Side-chain swaps in an antibody Fv against a DUF1579 protein

The target is the DUF1579 domain-containing protein of Enteractinococcus helveticum.

Target sequence (residues unprefixed): MRNEFLEKFGVLIGHWDMMLSDAWFLEPRDTEVQGAATFEWIRDAFIGMRSQLGGEPSYDLMIGYSDARQSYIALYHDERGVSRVFNMTFEGATWNLWRDDPDFYQRFIADVRGEEIAGRWEASEDQGKTWRKDYDLTFRRTVEH

Starting Fv (heavy chain H: and light chain L:, each numbered sequentially): VH: EVQLQQSGAELVKPGASVKLSCTASGFTYDIQITHWVKQRPEQGLEWIGRIVANFGNIKYDPKFQGKATITADTSSNSAYLQLSSLTSEDTAVYYCSRPPGDFGLKYWGQGTLVTVSA VL: DIQMTQSPSSLSASLGGKVTITCKASQDIDSELAWYQHKPGKGPRLLIHYASTLAPGIPSRFSGSGSGRDYSFSISNLEPEDIATYYCLQEYSGYTFGGGTKLEIK

Here is the predicted structure of the unmutated complex.
Amino acid sequence: MRNEFLEKFGVLIGHWDMMLSDAWFLEPRDTEVQGAATFEWIRDAFIGMRSQLGGEPSYDLMIGYSDARQSYIALYHDERGVSRVFNMTFEGATWNLWRDDPDFYQRFIADVRGEEIAGRWEASEDQGKTWRKDYDLTFRRTVEH
Amino acid sequence: EVQLQQSGAELVKPGASVKLSCTASGFTYDIQITHWVKQRPEQGLEWIGRIVANFGNIKYDPKFQGKATITADTSSNSAYLQLSSLTSEDTAVYYCSRPPGDFGLKYWGQGTLVTVSA
Amino acid sequence: DIQMTQSPSSLSASLGGKVTITCKASQDIDSELAWYQHKPGKGPRLLIHYASTLAPGIPSRFSGSGSGRDYSFSISNLEPEDIATYYCLQEYSGYTFGGGTKLEIK
């Protein structure tokens, strides 16, 4: 039986073309990096996401509901072996992930519109007083024949 | 805290190649940018180039094009500088450096002395 | 490519005094310029970024100013630990160090 707490995230399920753009750290500044992401139900209990950028693994998410916290979380893993716990909301068309951990604060802010997710990753090194956009990250649903 | 640990001093012959390493610890920021800087006592500091390890995005100073090759390994949080066709002009201390997000080159390694001697 | 002309190449000054170092870029670099202190046997130390912003933990006796192509760096109330070589670095397009200024205290 599918986890009812996660039904509103069902709009994410499927295959997506990803594009990283407007990254302050790439040269030339208009450099774009293509990638892909797949969101799928895991045993009807969780939503898993796998991704790649530039043909290399990027990050993975395991999305769930925490009964103890009464809130959504996303477990983040990447190729470095880094593990992170993001808080997550999806209200209206706005999908947010954030963490306020001791190393730095980090957030993803996105607008989800059927065929497109238009988001950005931001970081704060002063505990949320100021934020810098690291890059835009857009997802476009893969066209089927 | 953030530390950049560089590989040890090198004594090498002219015409050889050397590969230097720089490994970050305490640095968990997602964007891994490493710069390499050459320091000769009489010539000051020279920027060699930088790599964004996440995407293999590399830029060199034109003076080091063909001399230097910068690579990285995101899984080990490491970057490398290879110097080829060594001459006495390549005898120097080589530093790696990483920016934080919005500040210049804040974190620096201890430097690696390369001595090119016949 | 952007060239940086740093002046003077050396300075001698008294304790408690003030010195000023300049860097001129070959083109407008939009204040994307940093200042570094370098002492023998240590890695460079960031003093100022974006032309005028003090790095965390840097005393206010260090200062920077300028825009466009012309930038200045000053140290007031000189102390013995200020004996070092100082460099500007443009970060607008690629990265280019100035030639350096060796500061001595007499």

However plausible they seem, all structures and binding effects here are computed, not measured.

Problem: What happens with serine in place of H:Tyr29 and asparagine in place of H:Asp30, both in CDR-H1?

Solution: The pair is predicted to destabilize the complex greatly. Originally, H:Tyr29 rests against Phe104 and hydrogen-bonds to Arg132 and Asp134, while H:Asp30 forms salt bridges with Arg80 and Arg84. The variant has no reliable modelled pose, so its contacts are unknown.

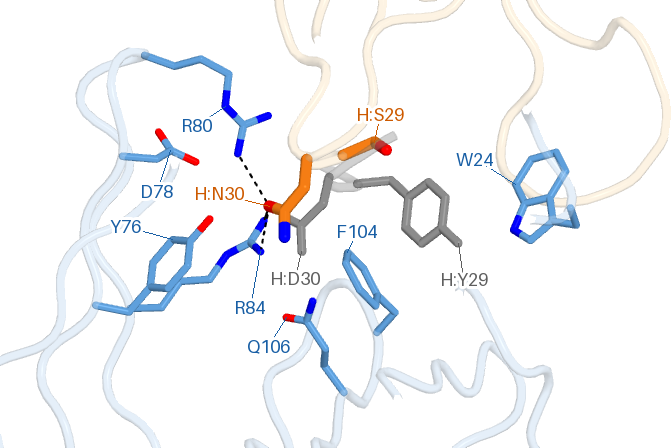
Old side chains (gray) and new H:Ser29 and H:Asn30 (orange) appear with target Arg80, Arg84 and Phe104 (blue). These views use one predicted model apiece and draw its polar contacts as dashes; the text follows the consensus of the predictions, so the two can differ.

Problem: What about leucine in place of H:Tyr29 and glutamate in place of H:Asp30?

Solution: This variant is predicted to destabilize the complex. Leucine still meets Phe104 but cannot make tyrosine's side-chain hydrogen bonds. Glutamate keeps a hydrogen bond to Gln106 yet loses the salt bridges, despite its matching charge. Either loss could matter.

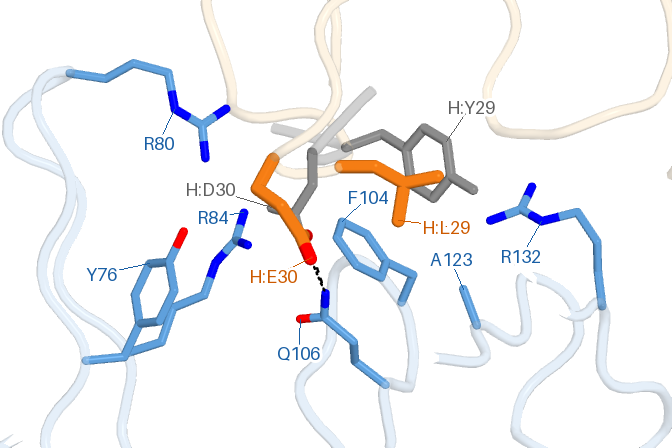
H:Leu29 and H:Glu30 are shown with Arg80, Arg84, Phe104 and Gln106.

Problem: How does serine in place of H:Asp30 fare alongside arginine in place of H:Gly101, in CDR-H3?

Solution: Destabilization is predicted. Where glycine hardly reached the target, arginine contacts Phe104, Ala123 and Glu125 and pairs with Asp134. However, serine gives up the salt bridges and H:Tyr29 leaves Phe104, losses that may outweigh the gains.

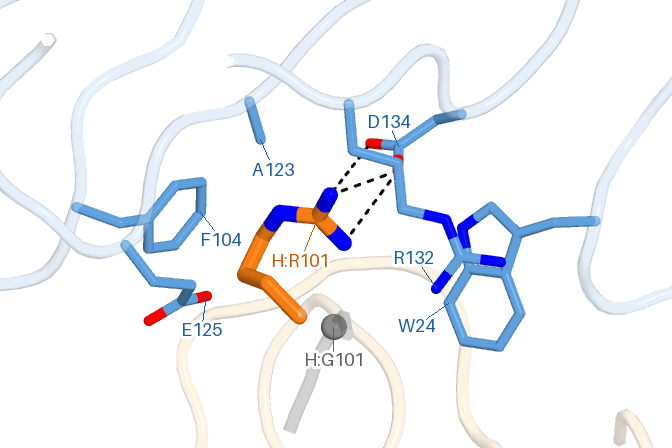
H:Arg101 is shown with Phe104, Ala123, Glu125 and Asp134.

Problem: What does serine in place of H:Gly101 do alone?

Solution: It is predicted to stabilize the complex, and the variant becomes the current lead. Serine settles against Glu125 and hydrogen-bonds to it, probably helping by making use of a nearly idle position.

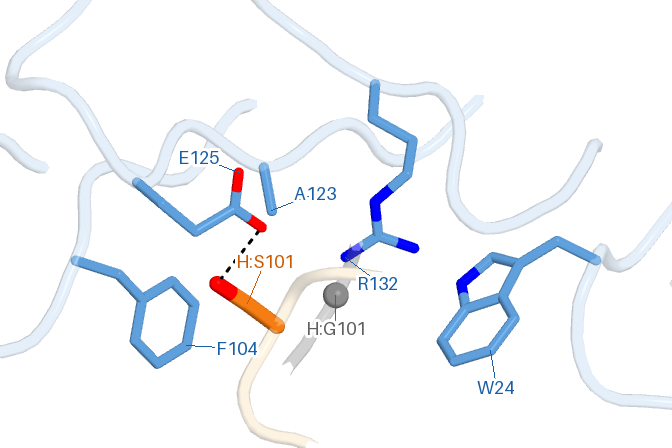
H:Ser101 is shown with Trp24, Glu125 and Arg132.

Problem: What follows from glutamate in place of H:Val52, in CDR-H2?

Solution: The swap is predicted to destabilize the complex. Valine lies against Phe25 and Leu26, whereas glutamate retains only Phe25, and H:Thr28 loses its hydrogen bonds to the target. A charge is probably costly beside these hydrophobic side chains.

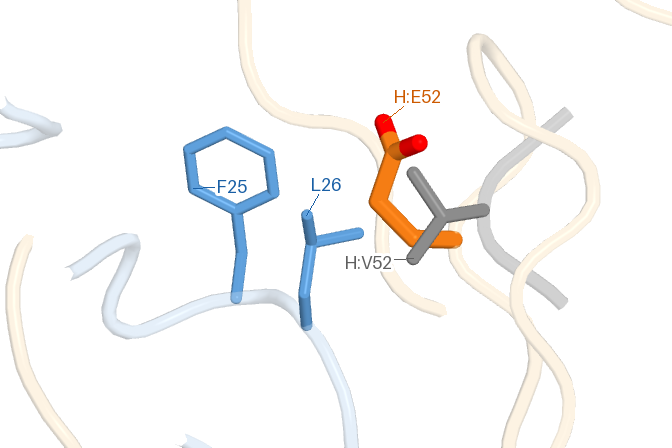
H:Glu52 is shown with Phe25 and Leu26.

Problem: And leucine in place of H:Asn57, in the same loop?

Solution: Predicted stability is about unchanged, so the current lead stays. Leucine keeps the Leu26 contact and adds Val33, but forfeits asparagine's hydrogen bond to the Glu27 backbone. Bonds around CDR-H1 also rearrange, and gains and losses seem to cancel.

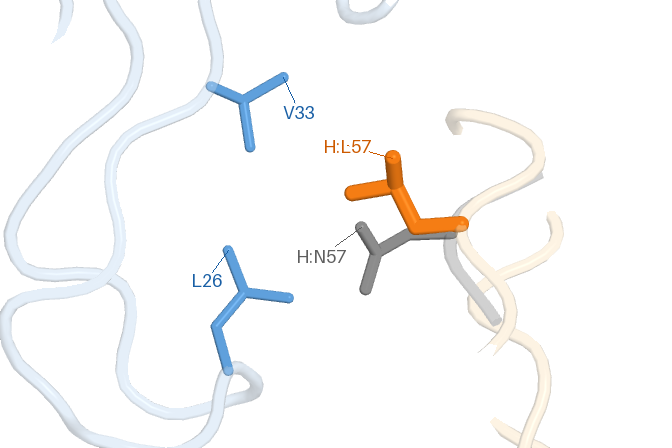
H:Leu57 is shown with Leu26 and Val33, with the old binder laid onto the new pose.

Problem: What does asparagine in place of H:Asp30 do by itself?

Solution: It is predicted to leave stability much the same and is not kept. Hydrogen bonds to Tyr76, Arg80 and Arg84 replace the salt bridges, and relief from repulsion by nearby Asp78 may compensate. This points to H:Ser29 as the likelier problem in the first variant.

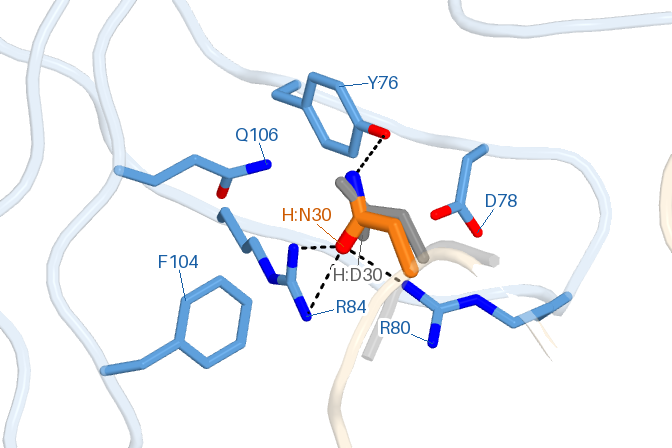
H:Asn30 is shown with Tyr76, Asp78, Arg80 and Arg84.

Problem: What comes of glutamine in place of H:Asn57, with glutamate in place of L:Ser93 in CDR-L3?

Solution: Together they are predicted to stabilize the complex, and both join the current lead. The longer amide preserves the Leu26 contact and the bond to the Glu27 backbone, and now also lies against Glu27. L:Glu93 only grazes Glu27, where serine had no lasting contact, and H:Lys59 loses its salt bridge there. Neither swap can be credited separately.

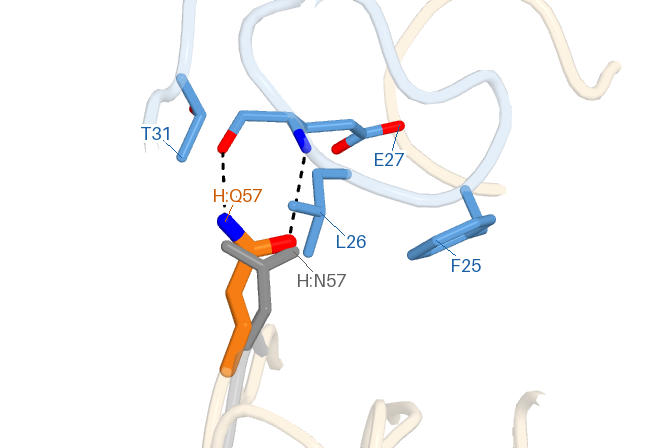
H:Gln57 is shown with Leu26, Glu27 and Thr31.

Problem: How about aspartate in place of H:Thr28 and asparagine in place of H:Tyr29?

Solution: Strong destabilization is predicted. In the current lead, H:Thr28 hydrogen-bonds to Asp103 and, through backbone, to Arg80 and Arg84; aspartate loses these bonds and may be repelled by Asp103. H:Tyr29 by now contacts and hydrogen-bonds to Trp24 and Asp134, which the shorter asparagine misses.

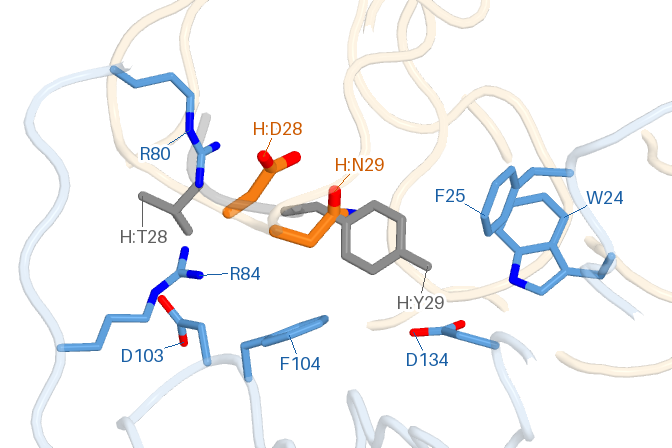
H:Asp28 and H:Asn29 are shown with Trp24, Arg84, Asp103 and Asp134.

Problem: What results from valine in place of H:Tyr29 and glutamate in place of H:Asp102, in CDR-H3?

Solution: These swaps are predicted to destabilize the complex sharply. Valine only brushes the target, and H:Thr28 loses its hydrogen bonds. H:Glu102 meets Trp24 and trades aspartate's salt bridge with Arg132 for one with target Arg29. The loosened CDR-H1 is a plausible cause.

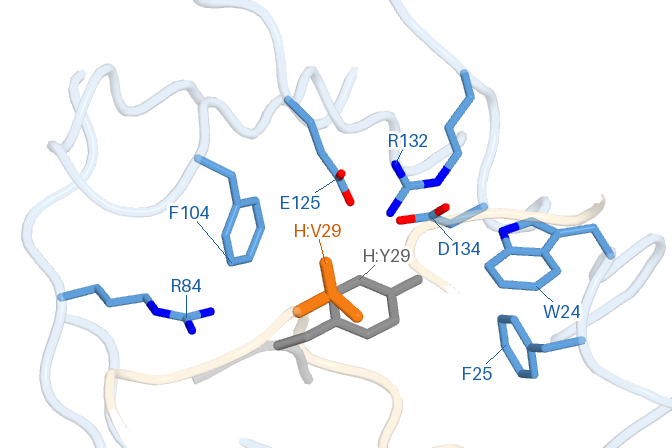
H:Val29 is shown with Trp24, Phe104, Arg132 and Asp134.

Problem: What happens with glutamate in place of H:Asp30 and arginine in place of H:Phe55, in CDR-H2?

Solution: The prediction is a large destabilization, with no dependable pose. In the current lead, H:Phe55 nestles among Leu20, Phe25, Leu26, Val33 and Leu53, likely a poor home for a charge. Glutamate may also disturb aspartate's bonds to Arg84 and Gln106.

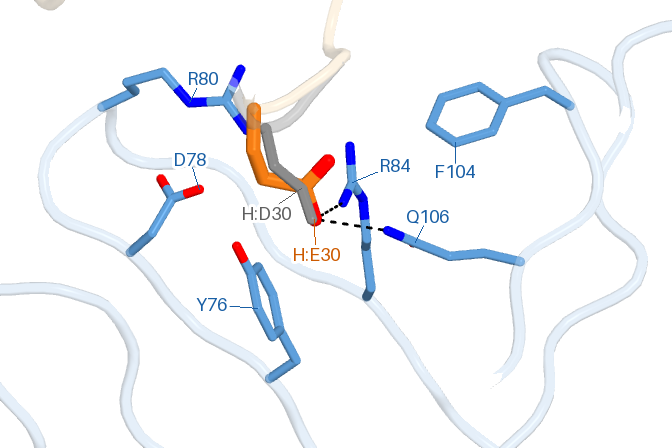
H:Glu30 is shown with Arg80, Arg84 and Gln106.

Problem: How do phenylalanine in place of H:Tyr29 and alanine in place of H:Arg50, in CDR-H2, fare?

Solution: They are predicted to destabilize the complex greatly. Phenylalanine lacks only tyrosine's hydroxyl, yet it loses Trp24, Phe104 and Asp134, keeping just the backbone bond to Arg80. Alanine removes arginine's faint contact with Phe25, Leu26 and Glu27.

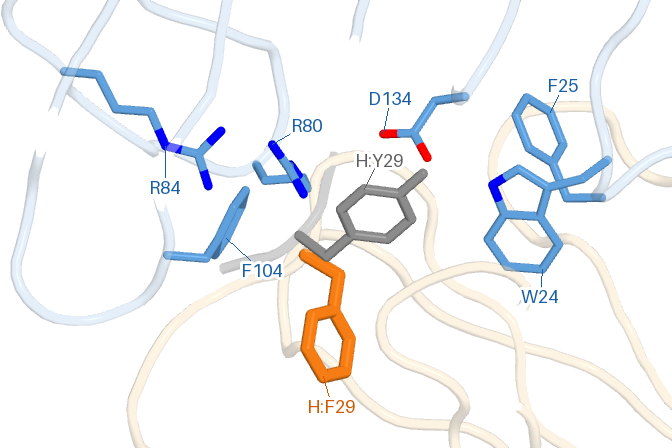
H:Phe29 is shown with Trp24, Arg80, Phe104 and Asp134.

Problem: What if phenylalanine in place of H:Tyr29 comes with leucine in place of H:Ile31?

Solution: Again, a large destabilization is predicted. Leucine keeps isoleucine's contact with Phe25 and adds Trp24, but phenylalanine suffers the same losses as before. The repetition suggests that the hydroxyl holds the ring in position.

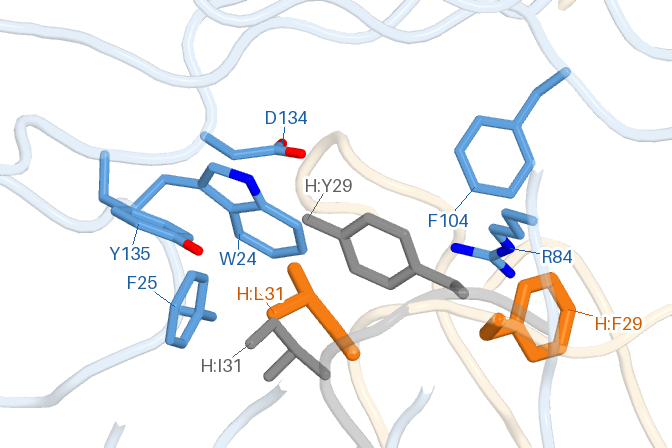
H:Phe29 and H:Leu31 are shown with Trp24, Phe25 and Asp134.

Problem: What do methionine in place of H:Pro100 and isoleucine in place of H:Ser101 bring?

Solution: The pair is predicted to stabilize the complex and enters the current lead. Methionine extends proline's Glu125 contact to Phe104. Isoleucine gives up serine's hydrogen bonds but spreads across Ala123, Ser124, Glu125 and Arg132, while H:Lys106 gains a salt bridge with Glu125. Broader packing, with that carboxylate still partnered, may explain the gain.

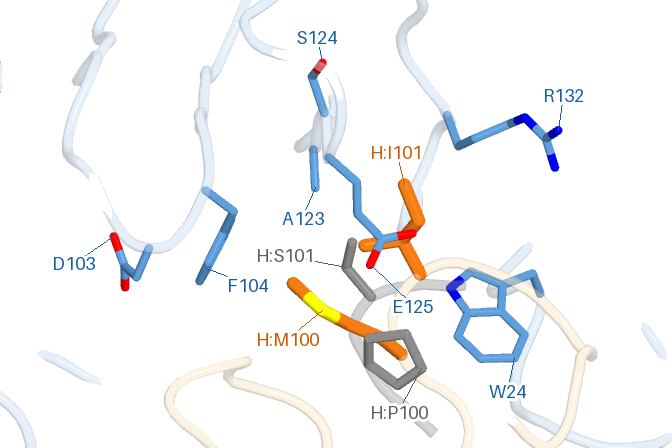
H:Met100 and H:Ile101 are shown with Phe104, Ala123, Ser124, Glu125 and Arg132.

Problem: What about tryptophan in place of H:Arg50 and isoleucine in place of H:Phe103?

Solution: This combination is predicted to destabilize the complex severely. H:Arg50 now forms a salt bridge with Glu27, which tryptophan cannot, though it contacts Phe25 and Glu27. Isoleucine meets Glu125 instead of Trp24, phenylalanine's aromatic partner. Both losses may contribute.

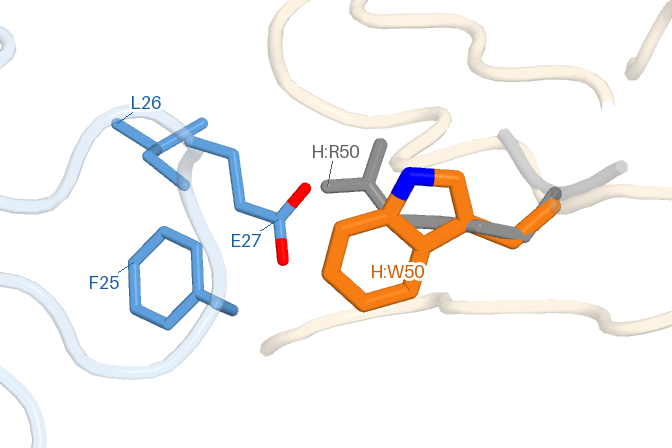
H:Trp50 is shown with Phe25, Leu26 and Glu27.

The best design carries H:Gln57, H:Met100, H:Ile101 and L:Glu93, and is predicted to form a far more stable complex than the starting Fv.

Its sequence: VH: EVQLQQSGAELVKPGASVKLSCTASGFTYDIQITHWVKQRPEQGLEWIGRIVANFGQIKYDPKFQGKATITADTSSNSAYLQLSSLTSEDTAVYYCSRPMIDFGLKYWGQGTLVTVSA VL: DIQMTQSPSSLSASLGGKVTITCKASQDIDSELAWYQHKPGKGPRLLIHYASTLAPGIPSRFSGSGSGRDYSFSISNLEPEDIATYYCLQEYEGYTFGGGTKLEIK

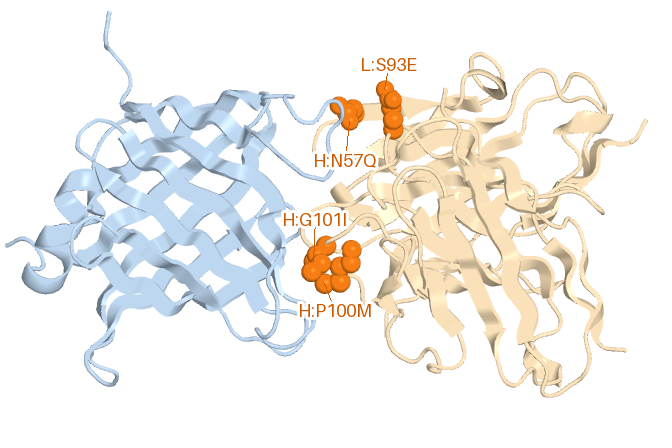
The final complex has the target in pale blue, the binder in pale orange and the changed side chains as orange spheres.

The predictions favor an interface carried by the heavy chain. CDR-H1 wants H:Tyr29, with its hydroxyl, toward Trp24 and Asp134, beside H:Thr28 and a short aspartate or asparagine at H:30 facing Arg80 and Arg84. The hydrophobic patch around Phe25 suits H:Ile31, H:Val52 and H:Phe55, and Glu27 suits H:Arg50 and H:Gln57. In CDR-H3, they favor H:Met100 and H:Ile101 together across Phe104 and Ala123 to Glu125, with H:Phe103 on Trp24.

They disfavor a charge beside Phe25 and Leu26 and, though these swaps were tested only in pairs, replacing H:Tyr29 or lengthening H:Asp30.